The site on the Hypervirulence associated protein TUDOR domain-containing protein, from Gammaproteobacteria, posed a mixed chemical problem. Its strands and loops presented aromatic and aliphatic side chains among many lysines and arginines, so a binder had to accommodate both oily surface and positive charge. The binder here was a nanobody, numbered sequentially along its chain, as was the target. All structures and binding effects described below were predicted, and none was measured.

Target sequence: MEFKKGDVVTWKSQAAGSWKTKTGTVISVLSAKGKPDRYVVEVPPPSGSKAKPKKYFPRTSALKKVEQDA

Starting nanobody: EVQLVESGGGVVQPGGSLRLSCAASGFTESIYGMYWYRQAAGIERELIASITIGMGPFYVKSVKGRFTISRDNSENTMYLQMNSLRAEDTGLYYCATPSTANDDDFHADHWGQGTLVTVSS

Backbone model:
């Protein structure tokens, strides 16, 4: 599965013994020989929060593209 | 005490080569992986290459084919071989260790002070 900058993606990650679902925008693409690309994803803060967007480097196999018209 | 020391920066002409080193000390465990970042003036620090245990090196498109990340036999020193340098490669280069807190973390736990690379004609 291949993504590009600007795509909205979602994934599940494990932190501190719990699973969380995250959704964000691809802001960087990294490539490796013979392997799928890997992506830096930026997640906005919750509505009304003063925090800065957070960046993540999830496994590519965990990413799903979010379709805008569904 | 954990320390990361970058070296090997300098002034080169376009098309030239440099080899950056990242010497790690003070670790009591195997280093999970290493990142190279660069920061040009007025631009946010950018991840350009990564290598982790169990995964081969990854590169951003702008450096793939020109830069090569590698480790020495002791895994305490990492290198970034930079070939075919361009003016846009000018910047401060950092090595860093990735966070180990979560499986999707982006942030580095430890940073060096950086080594300056200037590509000028």
């Amino acid at each position: 599965m291949e993504f590009k900058k600007g795509d909205v993606v979602t994934w599940k990650s494990q932190a501190a013994g719990s699973w969380k679902t995250k959704t964000g925008t691809v802001i960087s693409v990294l490539s490796a020989k013979g392997k799928p690309d890997r992506y830096v994803v930026e997640v906005p803060p919750p509505s009304g929060s003063k925090a800065k967007p957070k960046k993540y480097f999830p496994r590519t196999s965990a990413l799903k593209k979010v379709e805008q018209d569904a | 005490e954990v320390q990361l020391v970058e070296s090997g920066g300098g002034v080169v002409q376009p098309g030239g080569s440099l080899r950056l080193s990242c010497a790690a000390s003070g670790f009591t465990e195997s280093i999970y992986g290493m990142y190279w970042y660069r920061q040009a003036a007025g631009i946010e620090r950018e991840l350009i290459a990564s290598i982790t245990i169990g995964m081969g090196p990854f590169y951003v498109k702008s450096v793939k084919g020109r830069f090569t990340i590698s480790r020495d036999n002791s895994e305490n020193t990492m290198y970034l071989q930079m070939n075919s340098l361009r003016a846009e490669d000018t910047g401060l280069y950092y090595c860093a260790t990735p966070s180990t807190a979560n499986d999707d973390d982006f942030h580095a736990d430890h940073w060096g002070q950086g080594t300056l690379v200037t590509v000028s004609s």

Each variant was built on and compared with the template, meaning the best design up to that point.

## Variant 1: D103H

D103H, in CDR3, scored about level with the starting template and was not kept. The aspartate had hydrogen-bonded to the backbone of target Gln14, whereas histidine found no stable partner. The binder's neighbouring Asp104 also lost its salt bridge to target Lys22 and some packing, suggesting that these contacts were dispensable.

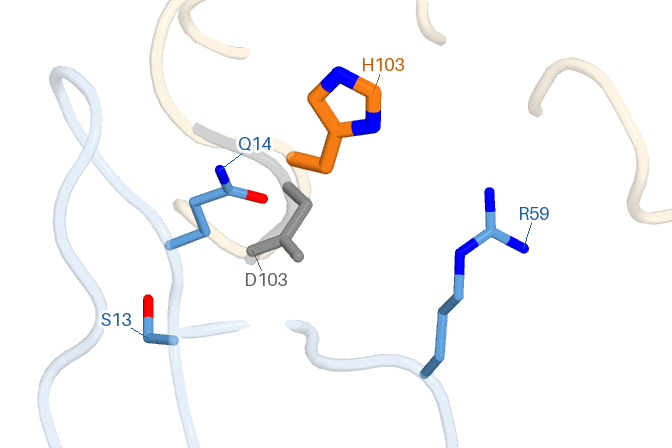
D103H near target Ser13, Gln14 and Arg59, with the old side chain gray, the new one orange and target residues blue. Only one of the repeated predictions is pictured each time, with dashes for its possible hydrogen bonds; the text goes by what most predictions agree on, which may be fewer bonds.

## Variant 2: Y59F

Computed binding hardly changed with Y59F in CDR2. Both residues made the same backbone-to-backbone hydrogen bond with target Ser31, an interaction that did not involve the tyrosine hydroxyl. The template kept its tyrosine.

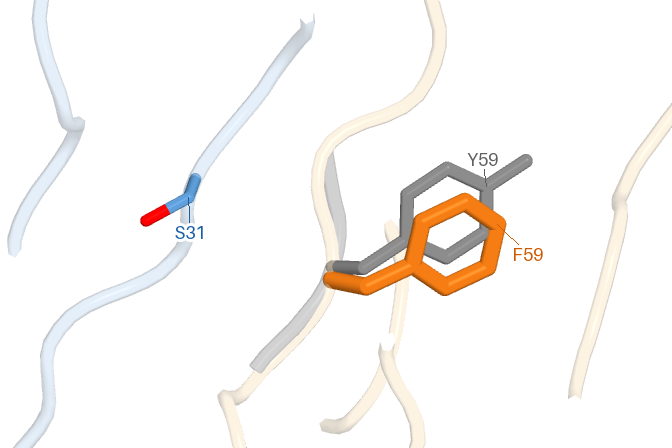
Y59F beside target Ser31.

## Variant 3: F58I

The CDR2 substitution F58I ranked far lower than the template. Phenylalanine had lain against target Leu30, Ser31, Ala32, Asp37 and Arg38, and with isoleucine the nanobody could not be placed reliably. A smaller, branched side chain probably could not cover the same surface as a flat ring.

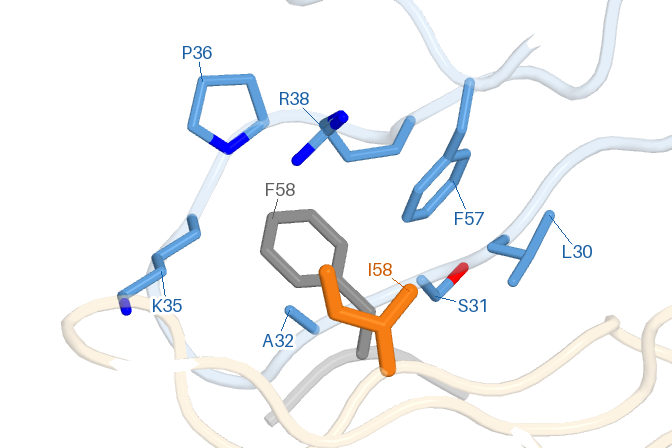
F58I among target Leu30, Ser31, Ala32 and Arg38.

## Variant 4: D103Y

D103Y left the ranking about where it was and was not adopted. Tyrosine gave up the hydrogen bond to the target's Gln14 backbone and only grazed its Arg38 and Phe57. As with histidine, losing the acid at this position seemed to cost little.

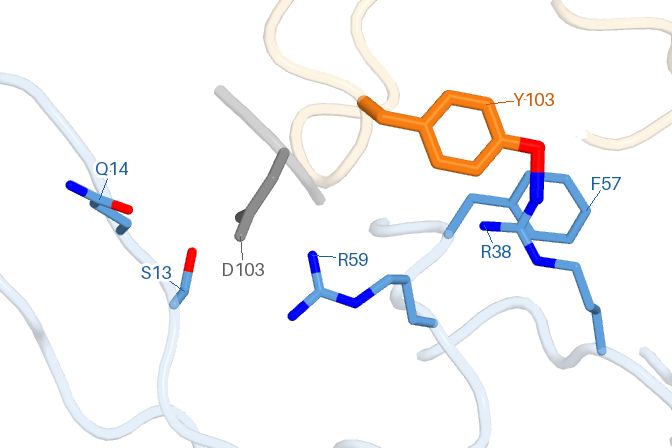
D103Y near target Gln14, Arg38 and Phe57.

## Variant 5: P57I and F58M

Together, P57I and F58M in CDR2 sent computed binding sharply down. The proline had only brushed target Ser31 and Ala32, while the phenylalanine had packed broadly, and the variant yielded no dependable complex. Loss of the ring would fit the F58I result, although replacing proline may also have loosened the loop.

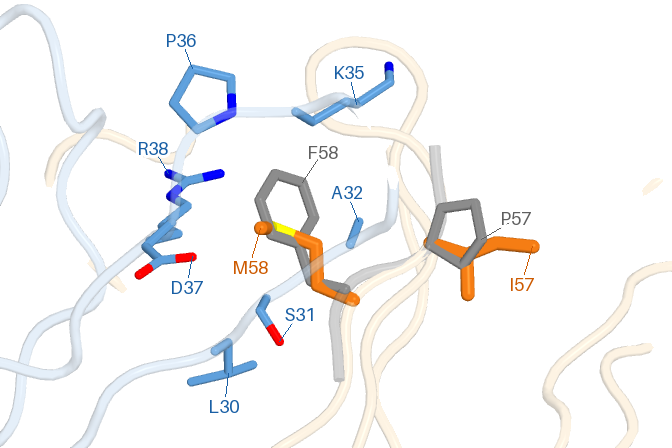
P57I and F58M near target Leu30, Ser31, Ala32 and Arg38.

## Variant 6: N102Q

N102Q in CDR3 ranked alongside the template, which stayed unchanged. Asparagine had skimmed target Gln14, Ala15 and Ala16, and the longer glutamine settled against Ala15. Contact with so small a side chain apparently added little.

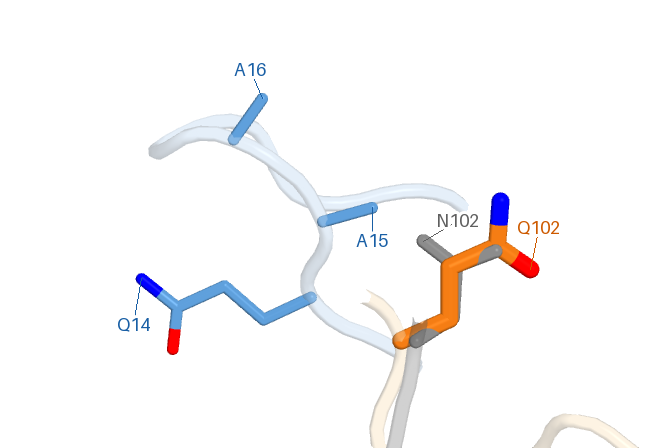
N102Q beside target Gln14, Ala15 and Ala16.

## Variant 7: D105Y

With D105Y in CDR3, computed binding held steady. The aspartate had made only glancing contact with target Phe57, while the new ring rested on target Tyr56. Elsewhere, binder Phe58 gained packing on target Lys35, but binder Tyr35 and Asp104 lost theirs on target Phe57 and Tyr56, respectively. These changes may have cancelled, and the aspartate stayed.

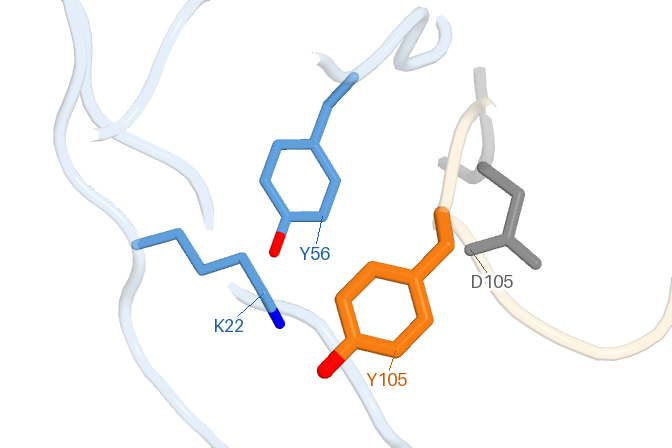
D105Y near target Lys22 and Tyr56.

## Variant 8: G56K and D104W

G56K in CDR2, paired with D104W in CDR3, scored below the template. Binder Asp104 had hydrogen-bonded to target Trp11, Ser13 and the Phe57 backbone, and formed a salt bridge with target Lys22. Tryptophan may have crowded that polar spot, or the new lysine may have repelled nearby target Lys35. The variant's placement was too uncertain to support either explanation.

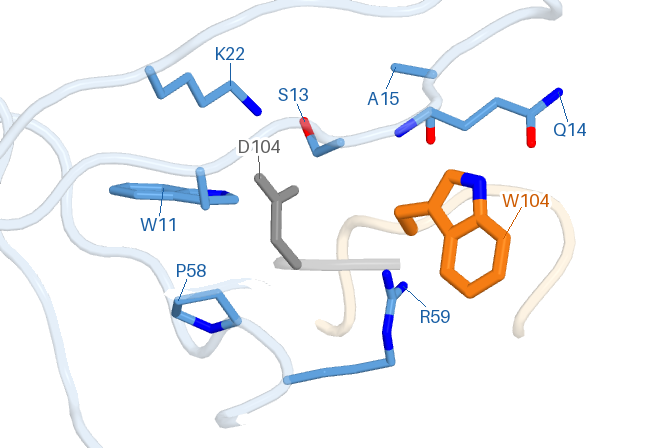
D104W, with the variant laid onto the earlier pose, near target Trp11, Ser13 and Lys22.

## Variant 9: S50M and G56Y

The CDR2 pair S50M and G56Y scored much like the template and was set aside. Faint contacts became full packing, with methionine on target Phe57 and tyrosine on target Lys35, while binder Asp104 lost its packing on target Tyr56. Closer contact was evidently no guarantee of a gain.

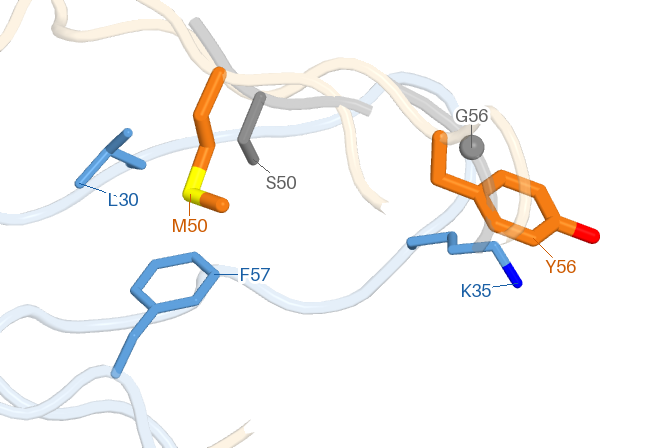
S50M and G56Y with target Leu30, Lys35 and Phe57.

## Variant 10: F58Y and D104S

Combining F58Y with D104S brought computed binding up, and this variant became the template. Tyrosine preserved the ring's packing on target Leu30, Ser31, Ala32 and Arg38 and added a hydrogen bond to the target's Pro36 backbone. Serine exchanged the aspartate's polar network for a hydrogen bond to the backbone of target Gln14.

Other contacts shifted too: binder Asp105 reached target Trp11, and binder Phe106 withdrew from target Val40 and Lys55. Either the added hydroxyl or a resettled CDR3 could have supplied the gain, since neither substitution was tried alone.

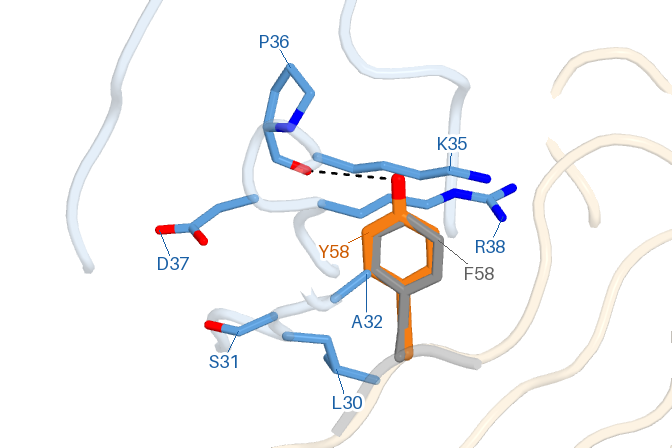
F58Y among target Leu30, Ala32, Pro36 and Arg38.

## Variant 11: A101Y and F106L

A101Y and F106L, both in CDR3, ranked about even with the new template and were not retained. Neither residue at binder position 101 engaged the target steadily. Phenylalanine had rested on target Phe57, while leucine also reached target Val40, Lys55 and Tyr56 and made a backbone hydrogen bond with Lys55. Losses elsewhere, including binder Leu47 against target Val40, may have offset this.

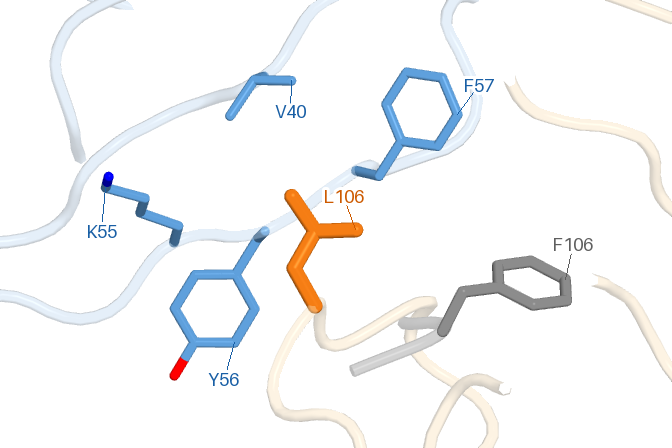
F106L, with the old binder laid onto the new pose, near target Val40, Lys55, Tyr56 and Phe57.

## Variant 12: Y59K and N102S

The variant carrying Y59K and N102S scored far below the template. No trustworthy binding geometry emerged. The asparagine had merely grazed target Gln14, whereas the tyrosine's backbone had paired with target Ser31. Lysine could make that same bond, so the contacts alone did not explain the drop, though added positive charge might have been unwelcome near this basic surface.

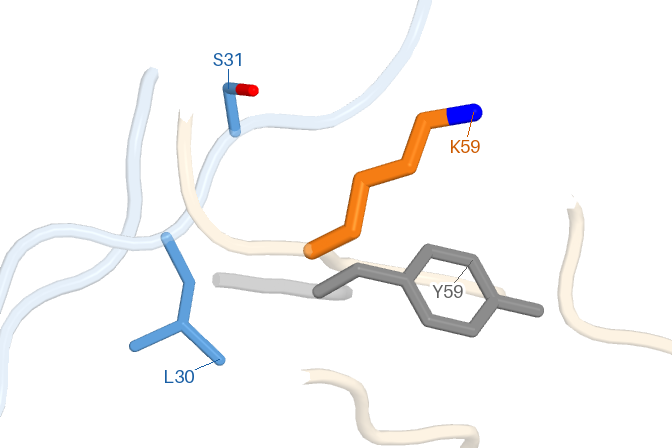
Y59K beside target Leu30 and Ser31.

## Variant 13: G56D and P57E

G56D and P57E in CDR2 ranked higher, and both entered the template. Where glycine had scarcely met target Lys35, aspartate packed against it and formed a salt bridge. Glutamate stayed peripheral like the proline, but lightly touched target Lys33. Matching this lysine-bearing loop with acids probably helped, even as binder Met55 lost contacts, although each substitution's share remained unknown.

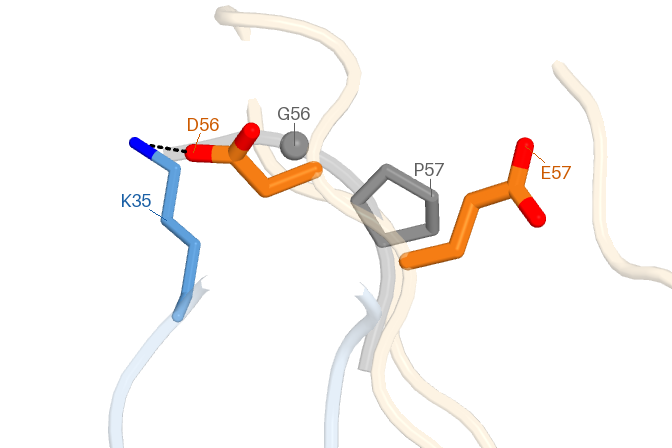
G56D and P57E with target Lys35.

## Variant 14: F106L

Made alone on the updated template, F106L took computed binding down. Phenylalanine had contacted target Phe57 and Arg59, while leucine repeated its contacts from variant 11 and did not reach Arg59. Binder Arg45 lost a backbone hydrogen bond to target Lys55, and binder His107 came off target Lys54. Those losses may explain why a substitution tolerated earlier, alongside A101Y, now carried a cost.

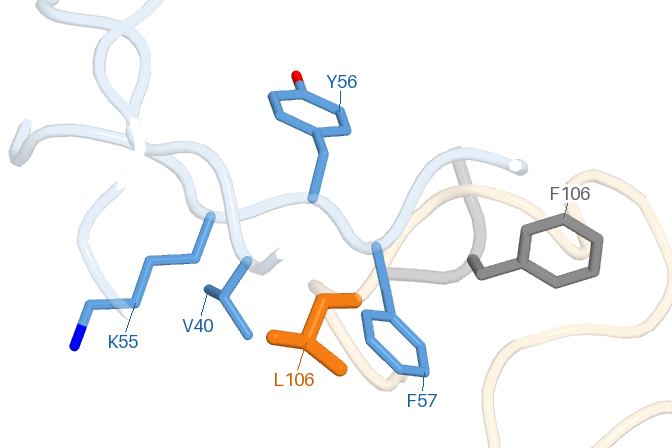
F106L with target Val40, Lys55, Tyr56 and Phe57, the old binder superimposed on the new pose.

## Variant 15: Y59H and D105M

Y59H with D105M ranked far lower. In the template, binder Asp105 now filled much of Asp104's original role, hydrogen-bonding to target Trp11 and the Phe57 backbone and forming a salt bridge with target Lys22. Methionine could not replace those side-chain bonds, a plausible reason why no reliable complex was found. The histidine, at the position paired with target Ser31, may also have contributed.

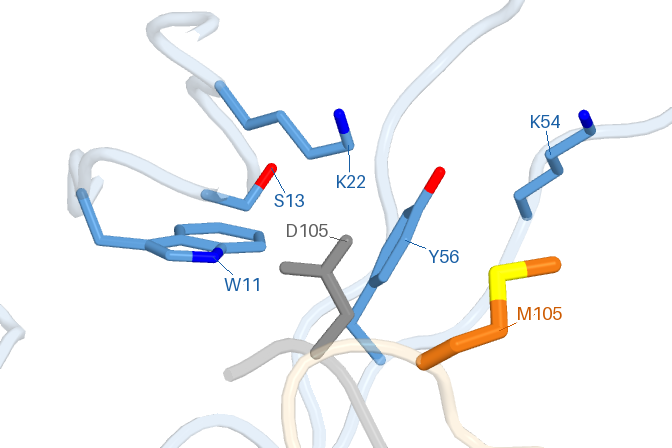
D105M near target Trp11, Ser13, Lys22 and Tyr56.

## Variant 16: D105N and F106L

Computed binding went down when D105N accompanied F106L. Asparagine kept only the packing on target Tyr56, losing the aspartate's salt bridge and hydrogen bonds, while leucine again reached target Val40 and Lys55. Because F106L had already scored below this template alone, the effect of removing the charge could not be separated.

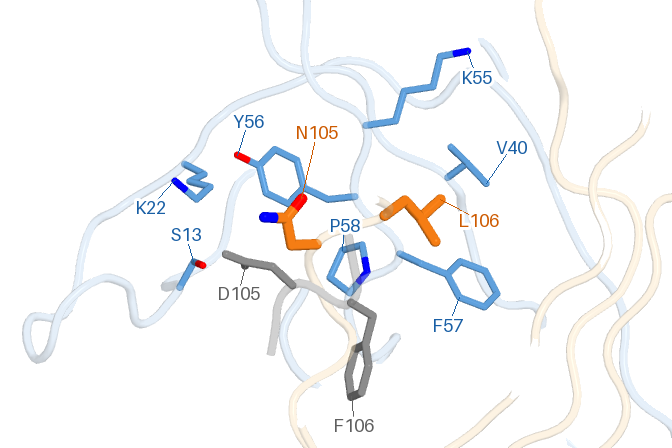
D105N and F106L near target Lys22, Val40, Lys55 and Tyr56.

## Variant 17: D105N and H107E

The CDR3 substitutions D105N and H107E scored below the template. Asparagine again lost the polar network, this time hardly reaching target Tyr56. Histidine had packed against target Lys54 and Tyr56 and hydrogen-bonded to the Lys55 backbone, but glutamate only skirted those lysines. Either loss could have mattered, and a new salt bridge from binder Asp103 to target Arg59 apparently did not compensate.

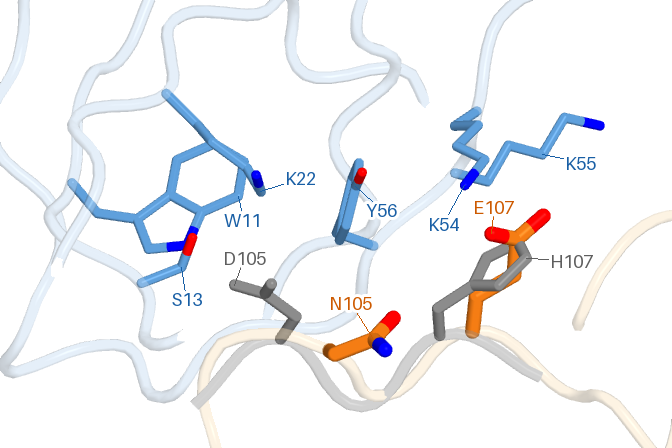
D105N and H107E near target Trp11, Lys22, Lys54, Lys55 and Tyr56.

## Variant 18: G33L

G33L in CDR1 scored above the template and was carried forward. Glycine had made no lasting contact, whereas leucine packed against target Phe57. It probably helped enclose that ring in nonpolar surface, enough to outweigh the lost backbone hydrogen bond from binder Arg45 to target Lys55.

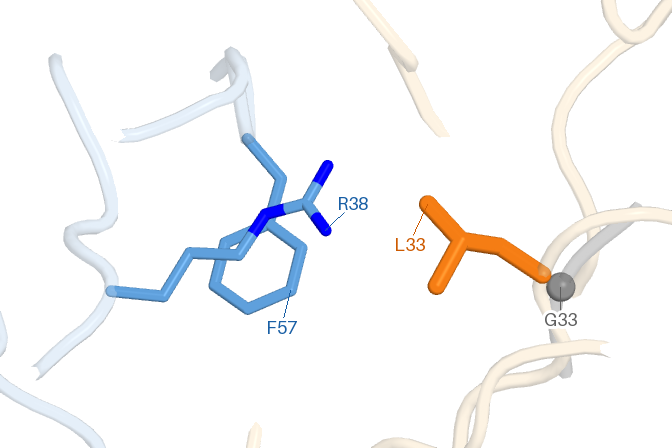
G33L beside target Arg38 and Phe57.

## Variant 19: Y32W and S50W

Y32W in CDR1 and S50W in CDR2 drove computed binding far down. Tyrosine had lain against target Arg59 and serine against target Phe57, but the variant had no convincing bound arrangement. Crowding was a plausible cause: binder position 50 had accepted flexible methionine earlier, but tryptophan is larger and rigid, and binder Leu33 now shared the same target ring. Neither tryptophan was tested separately.

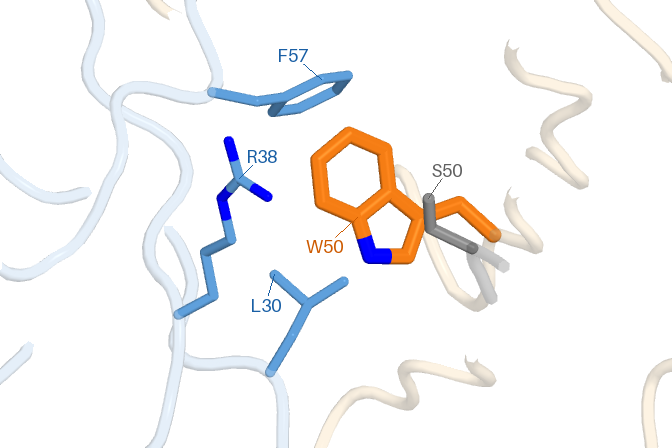
S50W near target Leu30, Arg38 and Phe57.

## The resulting design and the target's preferences

The best design was variant 18, which carried G33L, G56D, P57E, F58Y and D104S. It ranked far higher than the starting nanobody, and its interface was predicted with confidence.

Final nanobody: EVQLVESGGGVVQPGGSLRLSCAASGFTESIYLMYWYRQAAGIERELIASITIGMDEYYVKSVKGRFTISRDNSENTMYLQMNSLRAEDTGLYYCATPSTANDSDFHADHWGQGTLVTVSS

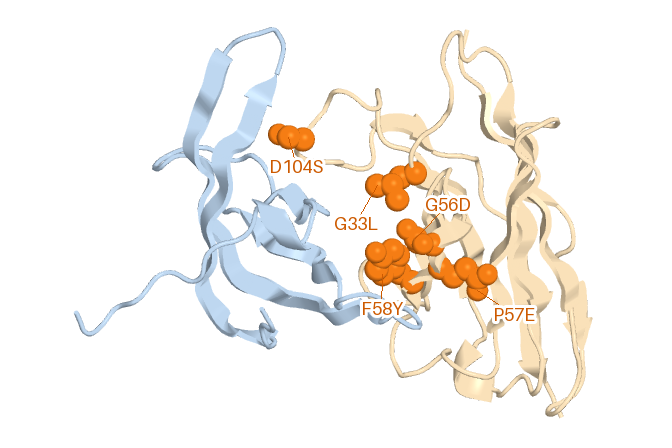
The whole final complex, with the target pale blue, the binder pale orange and side chains that differ from the start as orange spheres.

The predictions favored a largely hydrophobic enclosure around target Phe57, formed by binder Leu33, Tyr35, Leu47, Ser50 and Phe106. The leucine at position 33 gave the only gain traced to a single substitution. In CDR2, they favored an aromatic ring at 58 against target Leu30 and Arg38, tyrosine or phenylalanine at 59 beside target Ser31, and acids at 56 and 57 facing the target's Lys33 and Lys35.

In CDR3, the preferred arrangement placed an aspartate by target Trp11, Ser13 and Lys22, ultimately binder Asp105, flanked by Ser104, Phe106 and His107. Binder position 103 was tolerant on the starting template. The predictions argued against nonaromatic residues at 58 and, on the later template, leucine at 106. Less directly, through paired substitutions, they argued against lysine at 56 or 59, tryptophan at 32, 50 or 104, and removing the acid at 105 once it had engaged target Lys22.